The target is the bacillithiol system protein YtxJ from Bacillaceae.

Target sequence: MDAVVIQTREEFEQLSNQYQNFILFKHSLTCPISAEAKREFDLFCKETDTPVFILYVQKARDLSNEIAFLYSVKHESPQILIFKNNQVIWSDSHSNIKHDLITRQVEQTLK

Starting nanobody, numbered sequentially along the chain: QVQLQESGGGLVQAGGSLRLSCAASERLDSRYTVGWFRQAPGREREFLAQIRFSDDSTYYAESVKDRTTISRDNAKNTVYLEMNNLNADDTGIYFCAAAKRRRTGRGPPRLYWGQGTQVTVSS

This is the structural model for those sequences.
Amino acid sequence: MDAVVIQTREEFEQLSNQYQNFILFKHSLTCPISAEAKREFDLFCKETDTPVFILYVQKARDLSNEIAFLYSVKHESPQILIFKNNQVIWSDSHSNIKHDLITRQVEQTLK
Amino acid sequence: QVQLQESGGGLVQAGGSLRLSCAASERLDSRYTVGWFRQAPGREREFLAQIRFSDDSTYYAESVKDRTTISRDNAKNTVYLEMNNLNADDTGIYFCAAAKRRRTGRGPPRLYWGQGTQVTVSS
């Protein structure tokens, strides 16, 4: 499944109203660690039926910071967040973002 | 719909302290998280601190955690931000924000912003 790009609070509100369970990846366009995390995220996306979304921190900084406030999760970039019933139930960041770990967390929390 | 009003801004000398207040127009029950942000001229808005009303847990931005305290007074329906050892980089507009969880559980918490209060740090 291809990740849908979001940039605005309105886009995030719309997807949060439509889906109870979804995954958000925060990507930094200028960071090599984020580039590797993006490759891992893309591998995960090809195998999942869970709705997947991506924001680019340089283009969506206000949204990225608002999400951290709204859900009480420290902002990181790169960062992956699993939402279940409109709560963040798991997150990880930086070099910990691996497709097999994401798959395991989705199976343990969403399935 | 909650309205938030900040107060306590103004001119402060470097090395000094600030104490900002955020008064809410309705009772802040356990559905709320209230936080403080700031915005320096030409910069993006920066998270500072928050307090979750369901359990009084607090969280601080790493850059300010050693000199910042967020607290509340339920009788006054007010949230406070205290920050010590101010310097010129602390100059900016300070905003109170409230996140109110939806009763239905659908969609993100509702986000409300105050109008902001100016803090200017001088030497």
């Amino acid at each position: 499944m291809d990740a849908v790009v979001i940039q605005t609070r309105e886009e995030f509100e719309q997807l949060s109203n439509q889906y109870q369970n979804f995954i958000l990846f925060k990507h930094s366009l200028t960071c090599p660690i984020s580039a590797e995390a993006k490759r891992e995220f893309d591998l995960f996306c090809k195998e999942t039926d869970t709705p997947v979304f991506i924001l680019y921190v340089q283009k969506a900084r206000d949204l990225s910071n608002e999400i951290a406030f709204l859900y009480s999760v420290k902002h990181e970039s790169p960062q992956i967040l699993i939402f279940k019933n409109n709560q963040v139930i798991w997150s990880d960041s930086h070099s910990n973002i691996k497709h097999d770990l994401i798959t395991r967390q989705v199976e343990q929390t969403l399935k | 719909q909650v309205q938030l009003q900040e107060s306590g801004g103004g001119l402060v000398q470097a090395g000094g302290s600030l104490r900002l207040s955020c008064a809410a127009s309705e009772r802040l029950d356990s559905r709320y998280t209230v936080g403080w942000f700031r915005q320096a001229p030409g910069r993006e808005r920066e998270f500072l601190a928050q307090i979750r009303f369901s359990d009084d847990s607090t969280y601080y931005a790493e850059s300010v955690k050693d000199r910042t305290t967020i607290s509340r007074d339920n009788a006054k329906n007010t949230v406070y931000l205290e920050m010590n050892n101010l310097n010129a980089d602390d100059t900016g507009i300070y905003f109170c924000a409230a996140a109110k969880r939806r009763r239905t559980g659908r969609g993100p918490p509702r986000l409300y912003w105050g109008q902001g209060t100016q803090v200017t740090v001088s030497s």

All structures and outcomes here are computed predictions about the interface, not measurements.

## Candidate 1

What happens with G35->A/Y59->L in the binder's CDR1 and CDR2?

Prediction: The calculation disfavors it. A35 meets target F69, which glycine only grazed, but binder Q50 loses its contact with that ring. L59 also gives up the tyrosine's contact with target K74. An aromatic face may suit that long lysine chain better, though either mutation could be responsible.

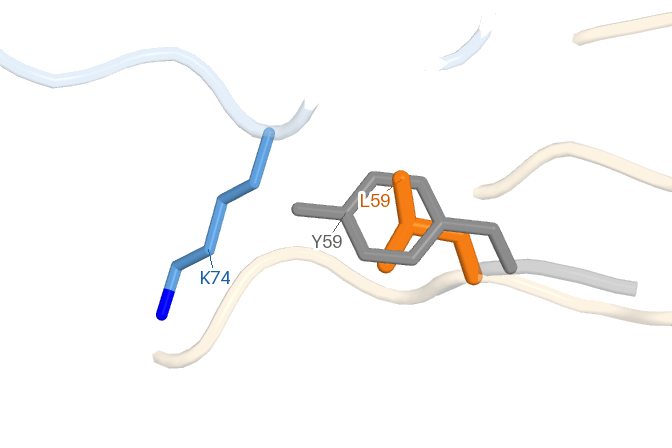
Y59->L near target K74, with the old side chain gray, the new one orange and target residues blue. Throughout, dashed lines are the polar contacts of just the one model drawn; the description keeps to bonds found in a majority of the models.

## Candidate 2

How does CDR3 respond to A97->Y/P108->I?

Prediction: It falls far behind the starting design, with no reliable placement on the target. Binder A97 lay against target F69, and P108 against F12, E13 and S16 on a target helix. Crowding by the bulkier replacements is plausible, but no new contacts can be read.

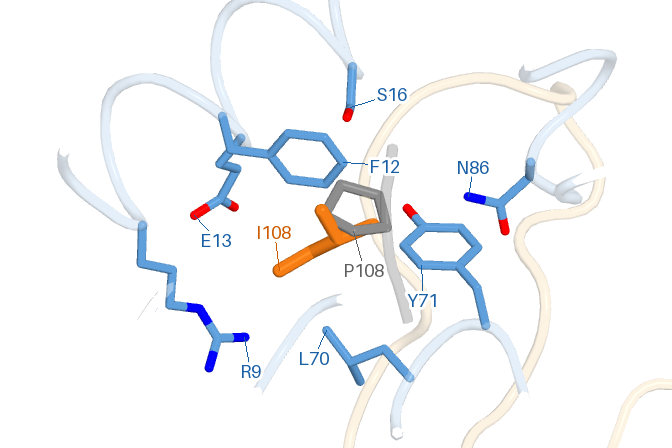
P108->I, with target residues including F12, E13 and S16.

## Candidate 3

What comes of two lysines, R52->K/G105->K?

Prediction: This candidate comes out ahead and becomes the running best. In CDR2, K52 skims target S72 just as arginine did. In CDR3, K105 adds contact with target N85 and forms a backbone-to-backbone hydrogen bond with N86.

Its neighbors adjust too: binder R106 reaches target N17 and Q20, and G107 bonds to the backbone of target S16, while P108 leaves S16. The contacts suggest a better-seated CDR3, although neither lysine is tested alone.

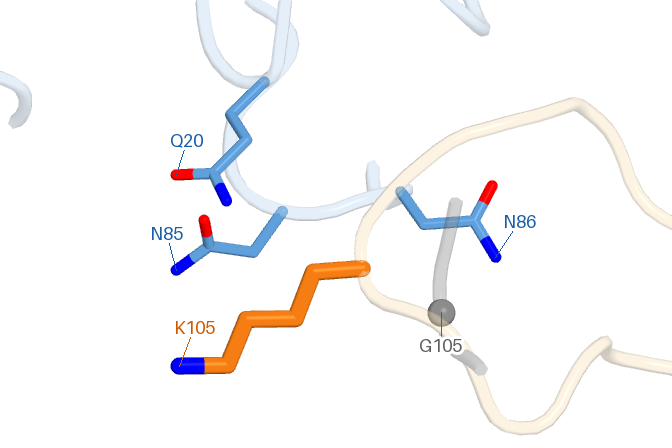
G105->K beside target Q20, N85 and N86.

## Candidate 4

Where do the hydrophobic mutations G35->V/R106->L lead?

Prediction: The result is inferior by the score. Binder V35 rests against target F69, and L106 keeps arginine's contacts with target N17 and Q20 while adding Y19. However, framework E44 loses its salt bridge to target R61, and binder Q50 its hydrogen bond to target S72, which binder T33 now bonds. Leucine may suit this largely polar patch poorly, or valine may unsettle the fit at F69.

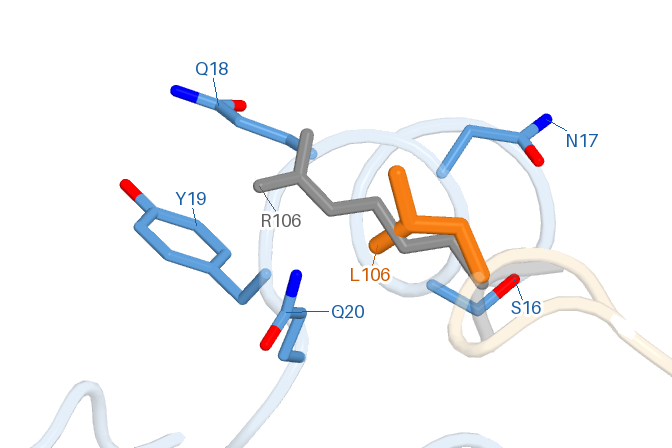
R106->L alongside target S16 through Q20.

## Candidate 5

What about the polar pair T33->D/A97->S?

Prediction: It is strongly disfavored. Binder D33 remains at the fringe of target F69 and S72, and S97 still touches F69, but binder K105 loses its backbone bond with target N86. Placing a charge and a hydroxyl beside a nonpolar ring may cost hydration without offering a partner. The local contacts explain little of so large a drop.

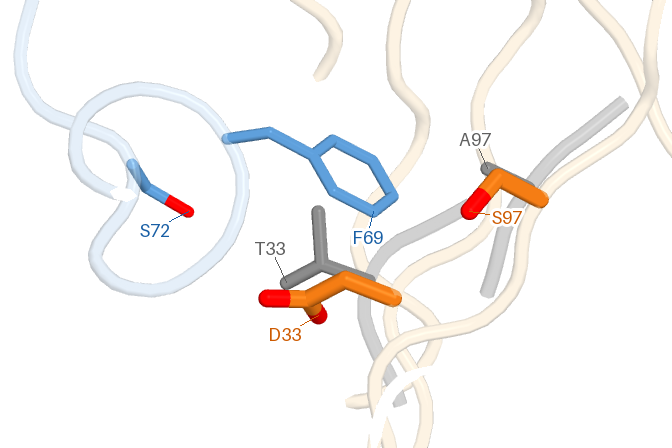
T33->D/A97->S near target F69 and S72.

## Candidate 6

How does K105->R/P108->M compare in CDR3?

Prediction: It finishes about level, so the running best stays. Binder R105 preserves the contacts with target N85 and N86 and adds Q20. M108 keeps target F12 and E13 while exchanging Y71 for R9. Elsewhere, new hydrogen bonds, including binder R106 to the backbone of target Q18, may offset losses such as the salt bridge to target R61.

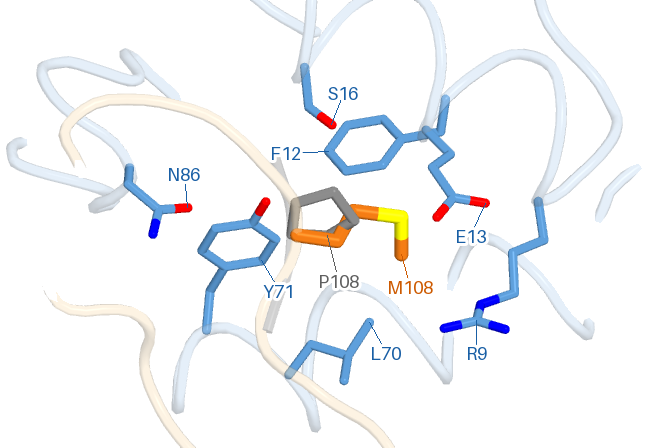
P108->M among target residues including R9, F12, E13 and Y71.

## Candidate 7

What follows from G107->L/P109->R, in the same loop?

Prediction: The candidate is far inferior, and its position on the target is uncertain. Binder G107 made backbone hydrogen bonds with target S16 and N86, while P109 nestled against target L70 and Y71. Leucine may obstruct the close backbone approach, and arginine brings charge to a hydrophobic patch. Either could be enough.

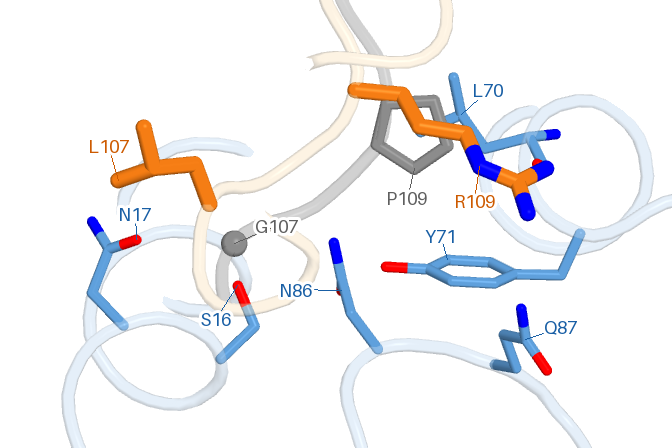
G107->L/P109->R, with target residues including S16, L70, Y71 and N86.

## Candidate 8

How does the binder fare with Q50->Y/G107->T?

Prediction: It comes out far behind. Y50 in CDR2 stays against target F69 and trades a hydrogen bond to target S72 for one to the V73 backbone. T107 loses glycine's bonds to target S16 and N86, and binder K105 loses its N86 backbone bond too. The salt bridge to target R61 also disappears. Disruption of CDR3 seems the likelier cause, though tyrosine may contribute.

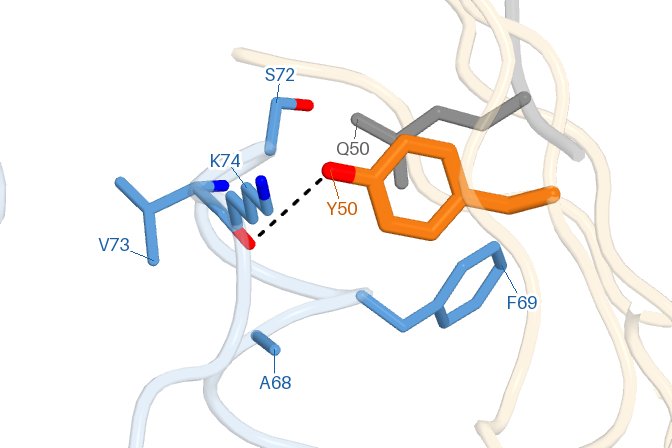
Q50->Y near target A68, F69, S72, V73 and K74.

## Candidate 9

What is the effect of G35->D/L111->I?

Prediction: The calculation heavily disfavors it and finds no dependable binding arrangement. Binder G35 sat at the edge of target F69, and L111 in CDR3 covered target E66, F69 and L70. Aspartate might bury a charge by the ring, while isoleucine branches closer to the backbone and might fit the helix differently.

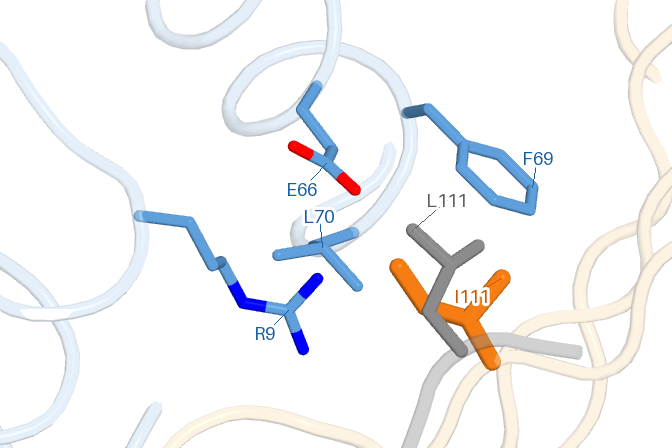
L111->I beside target R9, E66, F69 and L70.

## Candidate 10

What if two glycines gain side chains, through G35->A/G107->Y?

Prediction: This is far inferior by the score, with no trustworthy model of the complex. Binder A35, beside target F69, still allowed a docked structure in candidate 1. That comparison, on a different background, casts more suspicion on Y107, whose ring may have no room where the loop meets target S16 and N86.

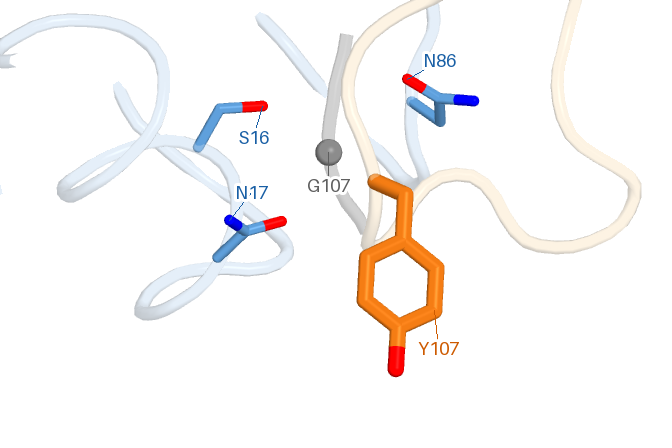
G107->Y laid onto the earlier design's pose, with target S16, N17 and N86.

## Candidate 11

How does redistributing CDR3 bulk with A99->L/L111->V turn out?

Prediction: It trails the running best. Binder L99 touches target F69 and L70, as alanine did, while the shorter V111 keeps only L70 and loses E66 and F69. The binder shifts, breaking the salt bridge to target R61 and bringing framework R45 near the like-charged target R9. The original pairing of small and large side chains apparently fits this helix better.

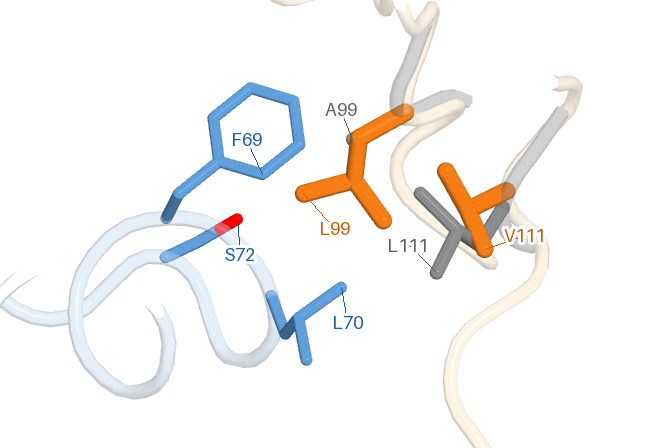
A99->L/L111->V with target F69, L70 and S72, the old binder laid onto the new pose.

## Candidate 12

What does P108->A do on its own?

Prediction: The calculation favors it, and it is carried forward as the running best. Binder A108 keeps target F12, lets go of E13 and Y71, and gains a backbone hydrogen bond to target S16. Unlike proline, alanine has a backbone NH to donate, which may explain the gain. Small size probably matters too, since methionine and isoleucine also have that NH but showed no such bond.

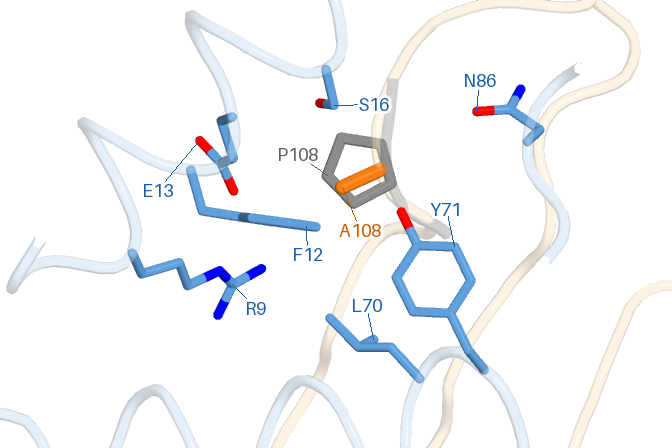
P108->A, with target residues including F12, E13, S16 and Y71.

## Candidate 13

What happens to this stretch with G107->W/A108->I?

Prediction: It lands far behind. Binder W107 only brushes target N17 and N86, and I108 touches E13 instead of F12. The backbone bonds from binder positions 105, 107 and 108 vanish, along with binder R106's contacts with target N17 and Q20. Bulk here seems to pry the loop away.

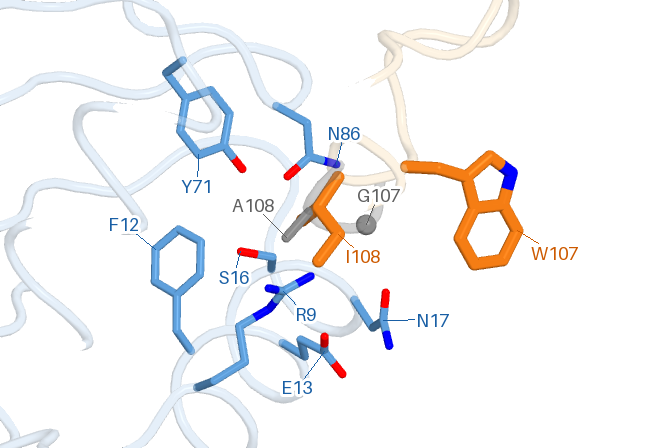
G107->W/A108->I, with target residues including F12, E13, S16, N17 and N86.

## Candidate 14

What does CDR2 make of Q50->N/Y59->F?

Prediction: This pair is superior by the score and takes over as the running best. Binder N50 keeps glutamine's contact with target F69 and adds hydrogen bonds to the F69 backbone and to S72. F59 extends tyrosine's contact with target K74 to S72 and V73.

Framework F37 gains target N65 and E66, and framework F47 bonds to N65, although binder A99 and L111 lose target L70 and L111 also loses R9. A shorter amide and a ring without its hydroxyl may let this face settle closer, but their contributions cannot be separated.

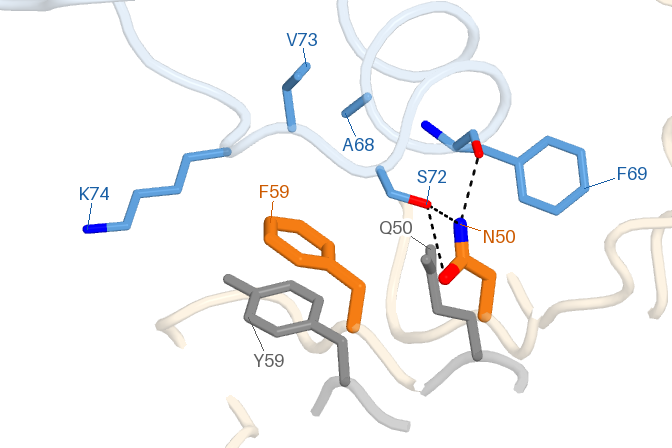
Q50->N/Y59->F beside target A68, F69, S72, V73 and K74.

## Candidate 15

What changes with R102->K/R110->D in CDR3?

Prediction: The calculation shows no clear preference, and the running best is retained. Binder position 102 stays positive and only grazes target N86. Position 110 reverses its charge but has no lasting contact with the target in either form, which probably explains the indifference.

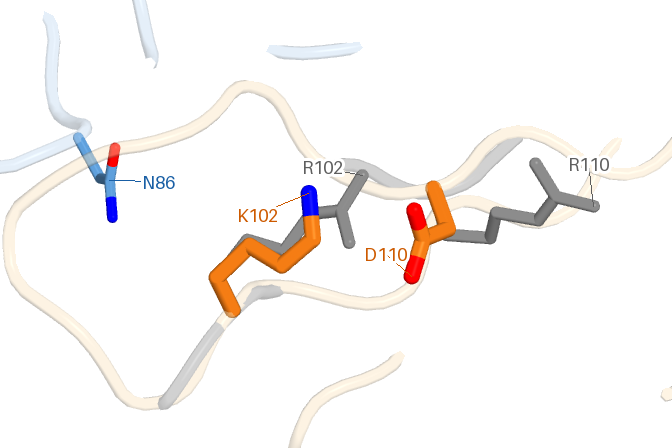
R102->K/R110->D, with target N86.

## Candidate 16

And R110->D alone?

Prediction: It ties, more or less, with the running best and is not kept. Binder D110 remains out of steady reach of the target, and a new contact between binder A108 and target E13 brings no evident benefit. This suggests that the previous result was not hiding two opposing effects.

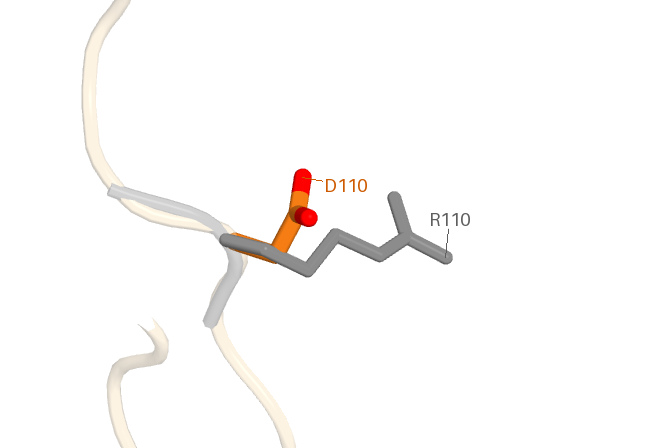
R110->D, with no target residue close enough to be drawn.

## Candidate 17

How does T33->R/K52->S play out across CDR1 and CDR2?

Prediction: It comes out roughly even, leaving the running best in place. Where threonine only skimmed target F69, binder R33 hydrogen-bonds to target S72 and the L70 backbone. Binder S52 loses lysine's faint contact with S72. The new bonds may merely repay the cost of ordering and dehydrating a flexible arginine.

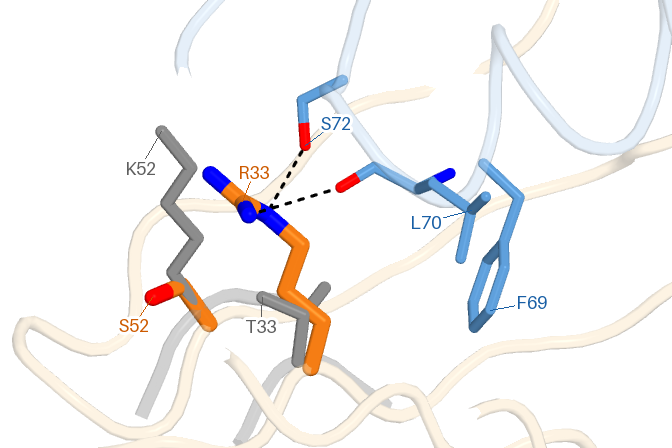
T33->R/K52->S near target F69, L70 and S72.

## What the predictions favor

The overall best is candidate 14, which carries Q50->N/R52->K/Y59->F/G105->K/P108->A. It comes out far ahead of the starting design, with a confidently modelled interface.

Final sequence: QVQLQESGGGLVQAGGSLRLSCAASERLDSRYTVGWFRQAPGREREFLANIKFSDDSTFYAESVKDRTTISRDNAKNTVYLEMNNLNADDTGIYFCAAAKRRRTKRGAPRLYWGQGTQVTVSS

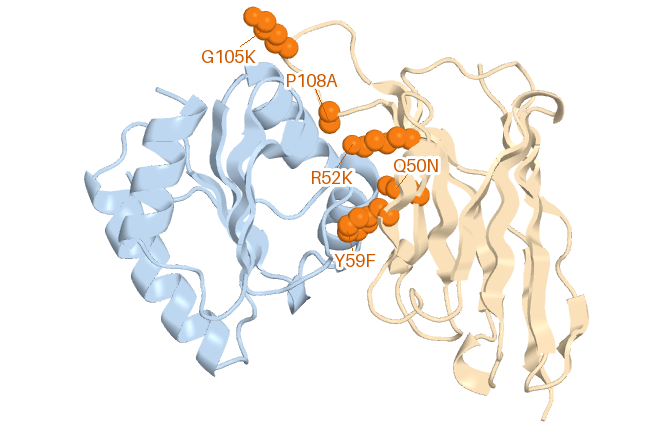
The whole final complex, with the target pale blue, the binder pale orange and side chains that differ from the start as orange spheres.

The predictions favor a close, mostly nonpolar fit around target F69: aromatic binder F37 and F47, small A97 and A99, and leucine at 111, with P109 against target L70 and Y71. Where that helix ends, they favor a short amide at binder 50 to bond with target F69 and S72, and an aromatic ring at 59 along target S72 to K74. Binder E62 supplies a salt bridge to K74.

At target S16 and N86, they favor backbone hydrogen bonds from CDR3, with glycine at binder 107 and alanine at 108. Long, basic side chains at 105 and 106 suit the neighboring surface of target N17 to Q20 and N85. Binder positions 102 and 110 appear tolerant of the changes tried.

The mutations to avoid are added side chains at binder 35 or 107, isoleucine at 108, and extra bulk or charge at 97, 99 or 109. These appear only in paired mutations, so the warning is strongest at 107, where every replacement accompanies a large predicted loss.